Designing a minibinder against UXT

The target is UXT, a small prefoldin-like protein, here from a protostome; the sequence may cover just one domain. The site lies mainly along helices from the two ends of the chain, where tyrosines and aliphatic side chains sit among charged residues.

Target sequence: MTSGKITEYETYLNEVLREDLKHVLAQREVLCQEVLELEQLKTVIERLQEAELNKQTIKTRVDLGCNFYVHANVNDTKYIFVKTGLDIFVQFTSEEATKFIDKKVDFLKKKIEKTLKASSEINAHIQIVLQGLRELQNLSYTTETPRREVL

Starting binder, 67 residues: SREIREMAEILPELMARLKELRAALRRVPDPDSEEARRLRRAIEDVLEAMYAALVILMRLQREERNQ

Structure prediction before any mutation:
């Protein structure tokens, strides 16, 4: 029955395809935000490298974001402490911190590419199911029904 | 993969067939004729083939993503 197929396609569209897309887009947004924050952090680290090269003193603890902190109440800024998971701080040079960030960004960008491919595939499927729904609905509307007196 | 490409190539052919059948149905003057009924059944068969192909393609693409 055409009406049974319409319900089946609508269920697949709304409960499978649209839910899949929502999940993939949410994952992509989280990943994009993480990349943005890490790239901003890299800029701050470069400024700290300039301060060390120019022998400037930075006199405050600065929350750099992404769980990175610098103790700047000393005249030596060539080391950066990174808060990893589980409240562990790891000491990096600015070069080590930059390489760590670059590797993390590359990893995240590869995950973002996978989510872009996945969302494109899901969107293509949604468009085809929508076309199928339009055709099924057209079949229902193009069939003329003899006039009938019902209530 | 090759399986995904082969399945994805079937869909344009089915969509083209659907367009042909819909155009043919519009040219039939009597919607209750046997010709109109045959065309509507053919359209339904194409839609079911497209739906089956989509389900298979989605499964193959999900499996490729999970490598």
């Amino acid at each position: 029955m055409t009406s049974g197929k319409i319900t089946e396609y609508e269920t697949y569209l709304n409960e499978v395809l649209r839910e899949d897309l929502k999940h993939v887009l949410a994952q992509r947004e989280v990943l994009c935000q993480e990349v943005l924050e890490l790239e901003q952090l890299k800029t701050v680290i470069e400024r700290l490298q300039e301060a060390e090269l120019n022998k400037q003193t930075i006199k405050t603890r600065v929350d750099l974001g992404c769980n990175f902190y610098v103790h700047a109440n000393v005249n030596d800024t060539k080391y950066i402490f990174v808060k990893t998971g589980l409240d562990i701080f790891v000491q990096f040079t600015s070069e080590e911190a930059t390489k760590f960030i670059d590797k993390k960004v590359d990893f995240l960008k590869k995950k973002i590419e996978k989510t872009l491919k996945a969302s494109s595939e899901i969107n293509a499927h949604i468009q085809i199911v929508l076309q199928g729904l339009r055709e099924l609905q057209n079949l229902s509307y193009t069939t003329e029904t003899p006039r009938r007196e019902v209530l | 993969s090759r399986e995904i490409r082969e399945m994805a190539e079937i869909l344009p052919e089915l969509m083209a067939r659907l367009k042909e059948l819909r155009a043919a149905l519009r040219r039939v003057p009597d919607p209750d004729s046997e010709e109109a009924r045959r065309l509507r059944r053919a359209i339904e068969d194409v839609l079911e083939a497209m739906y089956a192909a989509l389900v298979i393609l989605m499964r193959l693409q999900r499996e490729e993503r999970n490598q």

The binder's second helix makes most of the contacts, running from target Leu139 past Tyr9, Tyr12 and His125 to Ala118, while its first helix meets target Glu135. All structures and binding effects here are predicted by a model, and none has been measured. Each design is built on, and compared with, the best so far, which we call the template.

We begin with L47Y and L57S, and the design ranks worse. In the template, binder Leu47 lies against target Gly132, Glu135 and Leu136, and binder Leu57 against target His125. The variant cannot be placed reliably. Perhaps the tyrosine hydroxyl suits this patch poorly, or serine is too small to cover the histidine.

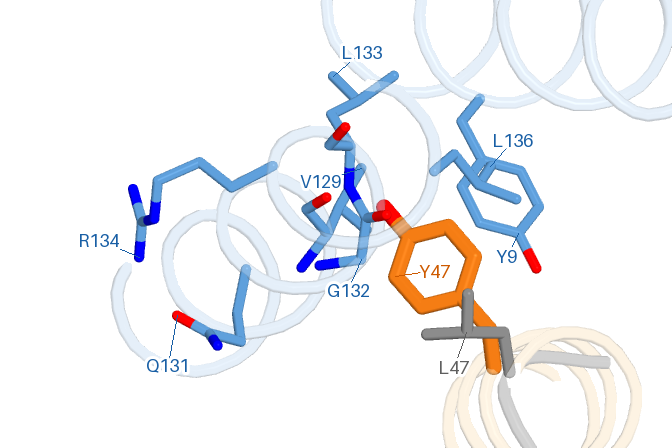
L47Y laid onto the template's pose near target Tyr9, Gly132 and Leu136, with the old side chain gray, the new one orange and target residues blue. Only one of the repeated predictions is pictured each time, with dashes for its possible hydrogen bonds; the discussion ignores those that don't recur across predictions.

With Y51N and R62Y, predicted affinity decreases. Binder Tyr51 normally rests among target Glu8, Tyr9 and Tyr12, and binder Arg62 forms a salt bridge with target Asp20. No dependable pose emerges, plausibly because a broad ring and a charge pair are lost together.

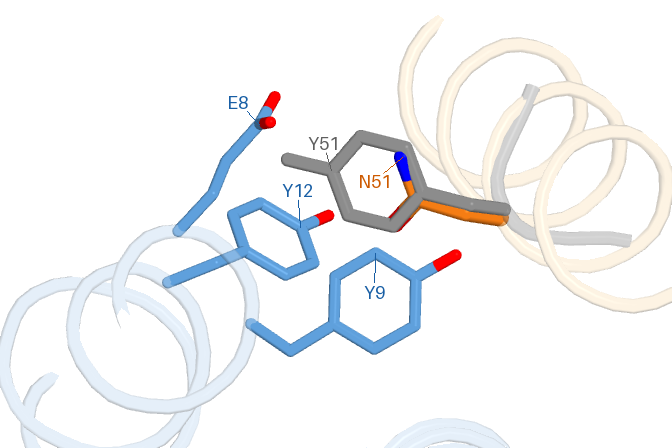
Y51N laid onto the template's pose beside target Glu8, Tyr9 and Tyr12.

The pair L18F and L47F ranks far better and becomes the template. On the binder's first helix, Phe18 keeps the contact with target Glu135. On its second, Phe47 sits against target Tyr9, Gly132 and Leu136, though the backbone hydrogen bond to Tyr9 is gone. Glycine has no side chain, so it may leave a hollow that a flat ring fills better than leucine. Either replacement could account for the gain.

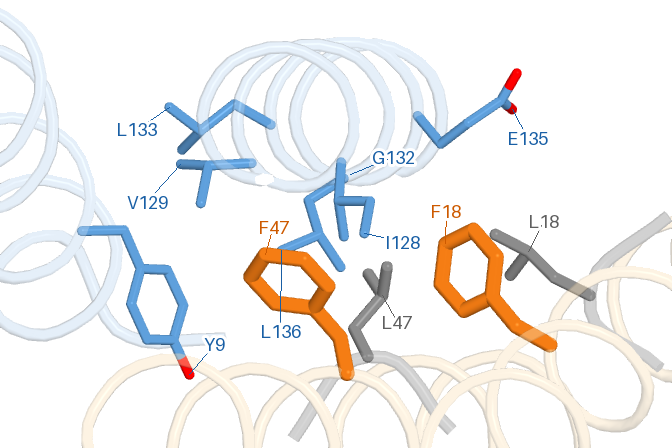
L47F and L18F with target Tyr9, Gly132, Glu135 and Leu136.

Next come E44D and L54I, which rank worse. Binder Asp44 still hydrogen-bonds to the backbone of target Met1, and binder Ile54, like leucine, touches target His125 and Ile128. Elsewhere, binder Arg40 loses contact with target Leu139, but the contacts offer no clear explanation.

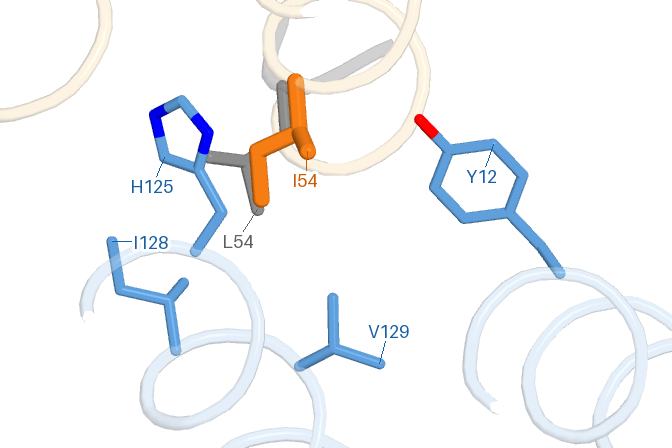
L54I with target His125, Ile128 and Val129.

At the same positions, E44K and L54F make predicted affinity decrease sharply, and the binder finds no convincing placement. Lysine reverses the charge beside the target's amino terminus, while phenylalanine may be too bulky against target His125 and Ile128.

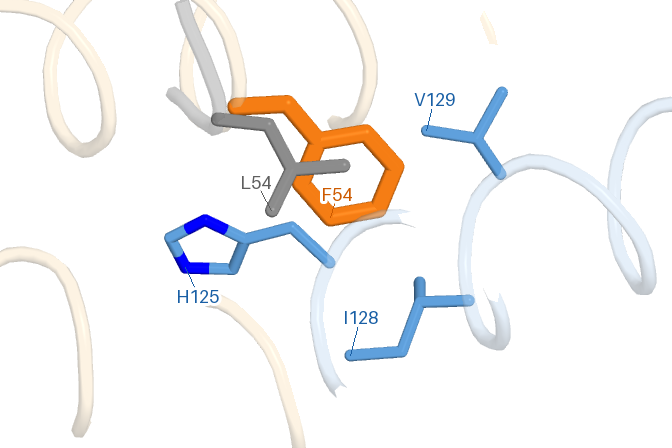
L54F with target His125, Ile128 and Val129.

The design carrying E34P and M58E ranks better, and both replacements are kept. Binder position 34 has no lasting target contact before or after; proline might help start the second helix. Binder Met58 touches target Leu17, Asp20, Ile122 and His125, whereas Glu58 keeps Leu17 and brings a negative charge near Asp20. That would normally be unfavorable, so the contacts do not explain the gain.

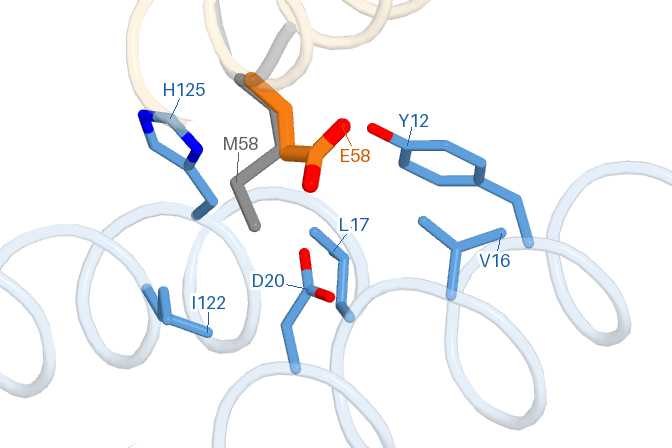
M58E among target Leu17, Asp20, Ile122 and His125.

Now take R22N and L54E: this design ranks far worse. It removes the salt bridge from binder Arg22 to target Glu135 and puts a carboxylate where binder Leu54 meets target His125 and Ile128. The pose is uncertain, but burying a charge there is probably costly.

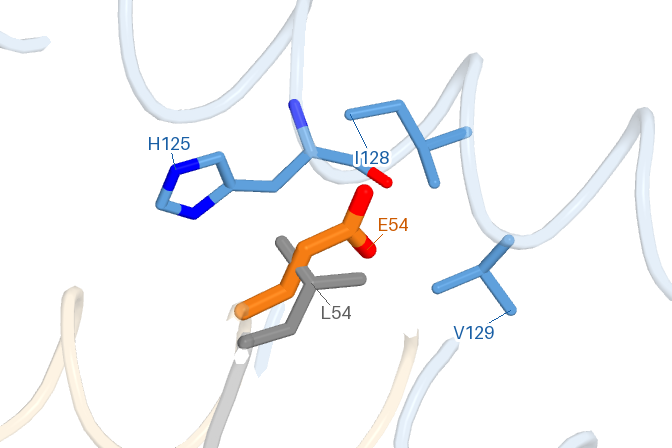
L54E laid onto the template's pose near target His125 and Ile128.

With M15Q, L54I, V55I and R65F, predicted affinity increases, and all four enter the template. The first three keep their target partners: Ile128 for binder Gln15, His125 and Ile128 for binder Ile54, and Tyr12 for binder Ile55. Binder Arg65 touches only target Ala118, but Phe65 also reaches target Val24, Gln27, Lys114 and Thr115. A ring spanning both target helices is an appealing explanation, though it is not tested alone. Binder Leu11 and Phe47 also gain contacts with target Ile128 and Val129, respectively, and binder Tyr51 gains a hydrogen bond to target Glu8.

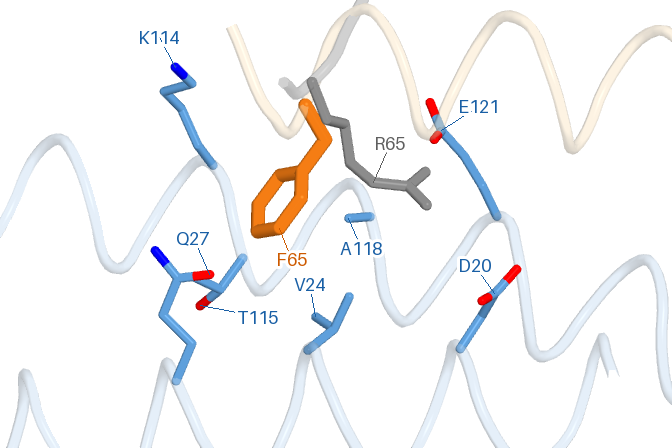
R65F with target Val24, Gln27, Lys114, Thr115 and Ala118.

Combining F47Y and R62W gives a design that ranks far worse. The binder shifts to another surface, its Tyr47 now against target Phe92, Glu96, Lys99 and Phe100. Binder Arg62, which in this template pairs with target Glu121, becomes a tryptophan with no regular partner. The added hydroxyl, the lost charge or both may disfavor the original site.

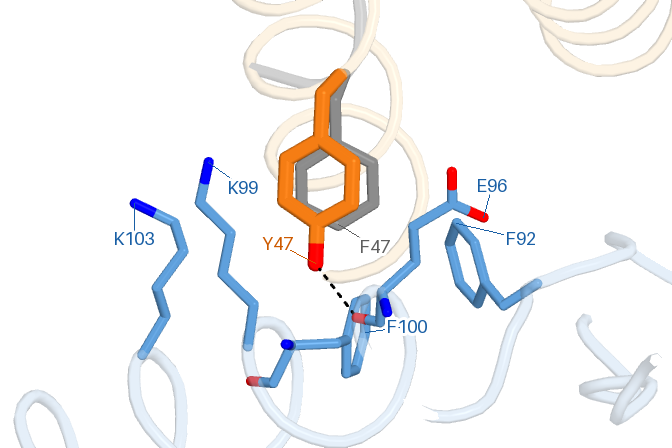
F47Y near target Phe92, Glu96 and Phe100, with the template laid onto the variant's pose.

For R40F, E44A, I54H and E58M, predicted affinity decreases greatly, with no trustworthy pose. In the template, binder Arg40 leans on target Leu139, and binder Glu44 and Glu58 hydrogen-bond to target Met1 and His125, respectively. Alanine and methionine are poor substitutes for those bonds, and histidine may be too polar beside target Ile128.

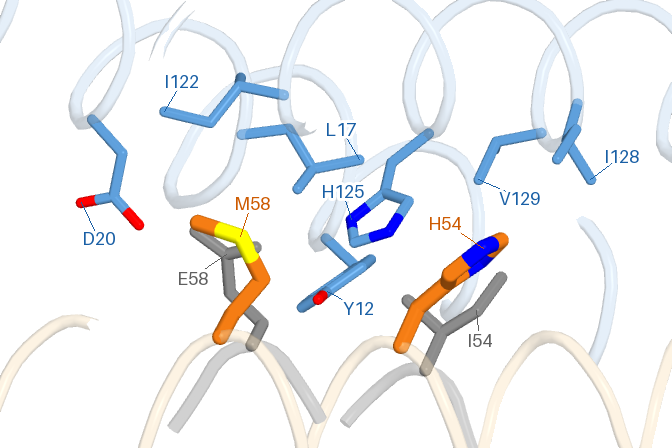
E58M and I54H with target Leu17, Asp20, His125 and Ile128.

The set P31E, E44R, E48L and N66V ranks far worse. Binder positions 31, in the loop, and 66 have little or no target contact either way. Binder Glu48, however, loses its salt bridge to target Lys5 and hydrogen bond to target Tyr9, and in a changed pose binder Arg44 and Leu48 lie against target Phe107. The two glutamates may help hold the binder in register.

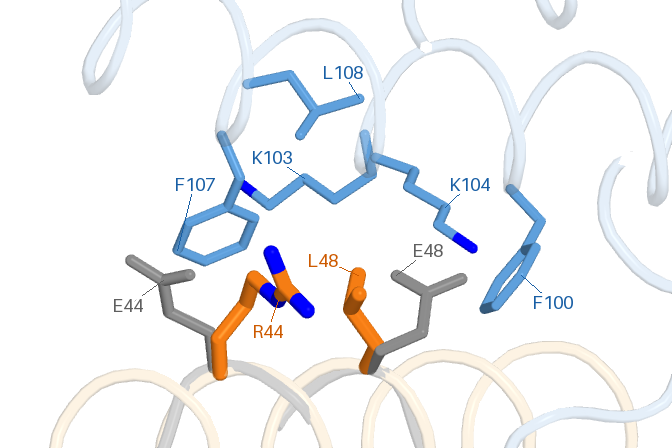
E48L and E44R near target Phe100, Lys104 and Phe107, with the template laid onto the variant's pose.

When we make L11I, R22G, F47H and F65L, predicted affinity decreases steeply. The binder sits differently: its His47 only grazes target Lys103, and the other three lose their regular contacts. Giving up two phenyl rings and the salt bridge to target Glu135 probably removes too much, and glycine may loosen the first helix.

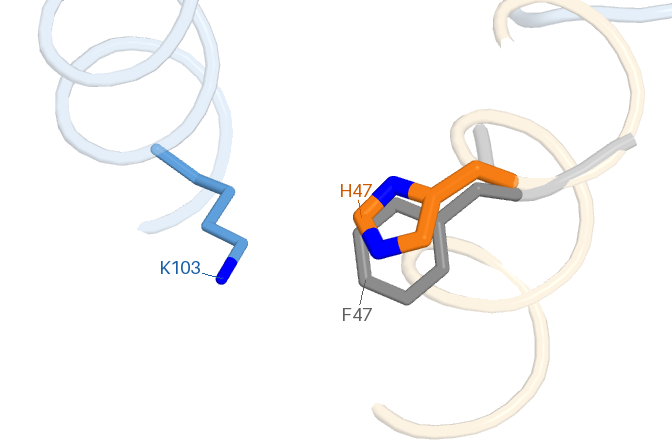
F47H near target Lys103, with the template laid onto the variant's pose.

A design with L11H, E44F, Y51E and E58M ranks far worse and has no well-defined pose. Glutamate at binder position 51 removes the ring lying against target Tyr9 and Tyr12 and could repel target Glu8. The other replacements may disturb contacts with target Ile128, Met1 and His125.

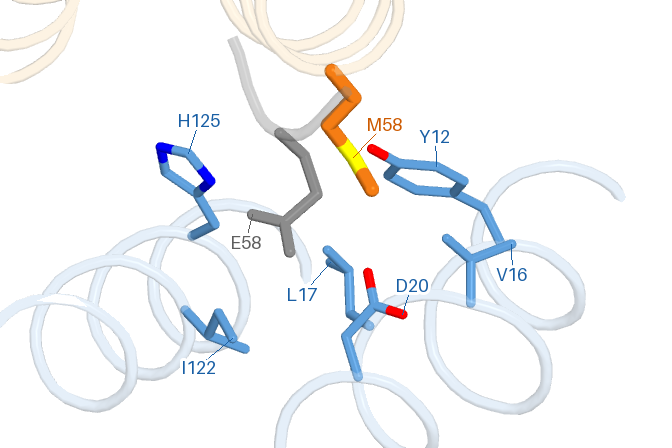
E58M with target Leu17, Asp20 and His125.

Pairing F18R with E48W decreases predicted affinity. Binder position 18 loses its contact with target Glu135, and in an altered pose binder Trp48 lies among target Phe100, Lys103, Lys104 and Phe107. As with leucine, a hydrophobic residue here may favor that surface over target Lys5.

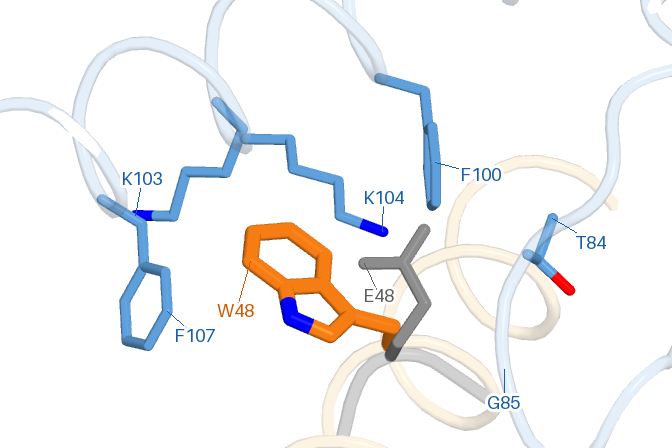
E48W near target Phe100, Lys103, Lys104 and Phe107, with the template laid onto the variant's pose.

With L25V and F65Y, the ranking is essentially unchanged, and the template stays. Binder position 25 loses only a glancing contact with target Leu139. Binder Tyr65 keeps all of phenylalanine's neighbors and adds a hydrogen bond to target Gln27, suggesting that the ring matters more than the hydroxyl.

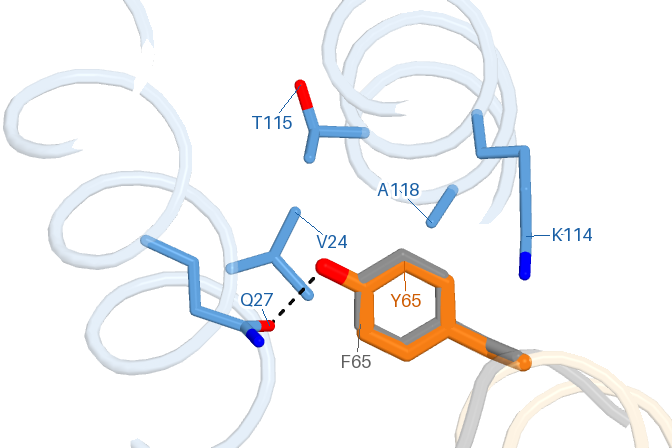
F65Y with target Val24, Gln27, Lys114, Thr115 and Ala118.

The replacements F18V, R22L, E44K and E48K together rank far worse, leaving the pose unresolved. The first two reduce the binder's bulk and remove its positive charge beside target Glu135. The lysines would face the target's amino terminus and Lys5, where repulsion is likely.

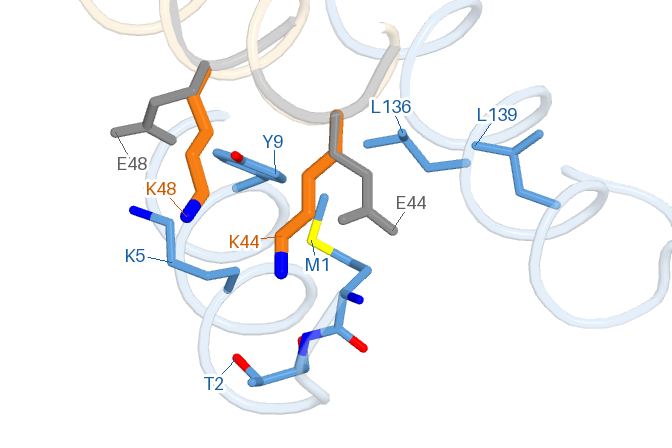
E44K and E48K laid onto the template's pose near target Met1, Lys5 and Tyr9.

The best design therefore carries M15Q, L18F, E34P, L47F, L54I, V55I, M58E and R65F. It ranks far better than the start, and its interface is predicted with confidence.

Final sequence: SREIREMAEILPELQARFKELRAALRRVPDPDSPEARRLRRAIEDVFEAMYAAIIILERLQREEFNQ

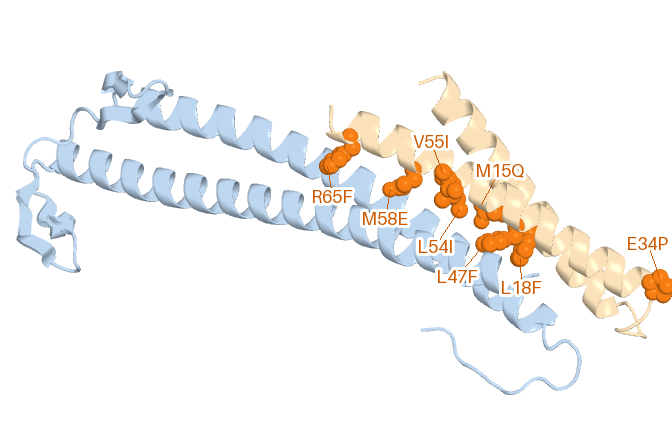
The whole final complex, with the target pale blue, the binder pale orange and side chains that differ from the start as orange spheres.

So what does UXT want? Since replacements always come in groups, each preference is an inference. The predictions favor a nonpolar stripe on the binder's second helix: Phe47 over target Gly132, Tyr51 against target Tyr9 and Tyr12, branched aliphatic residues at 54 and 55, and phenylalanine or tyrosine at 65 between target Val24 and Ala118.

Around that stripe, they favor binder Glu44 and Glu48 facing target Met1 and Lys5, binder Phe18 and Arg22 at target Glu135, and binder Arg62 at target Glu121. Binder Glu58 is accommodated by target His125 despite the nearby Asp20. They disfavor designs with tyrosine or histidine at binder position 47, no ring at 51, bulky or polar residues at 54, or positive or hydrophobic residues at 44 and 48.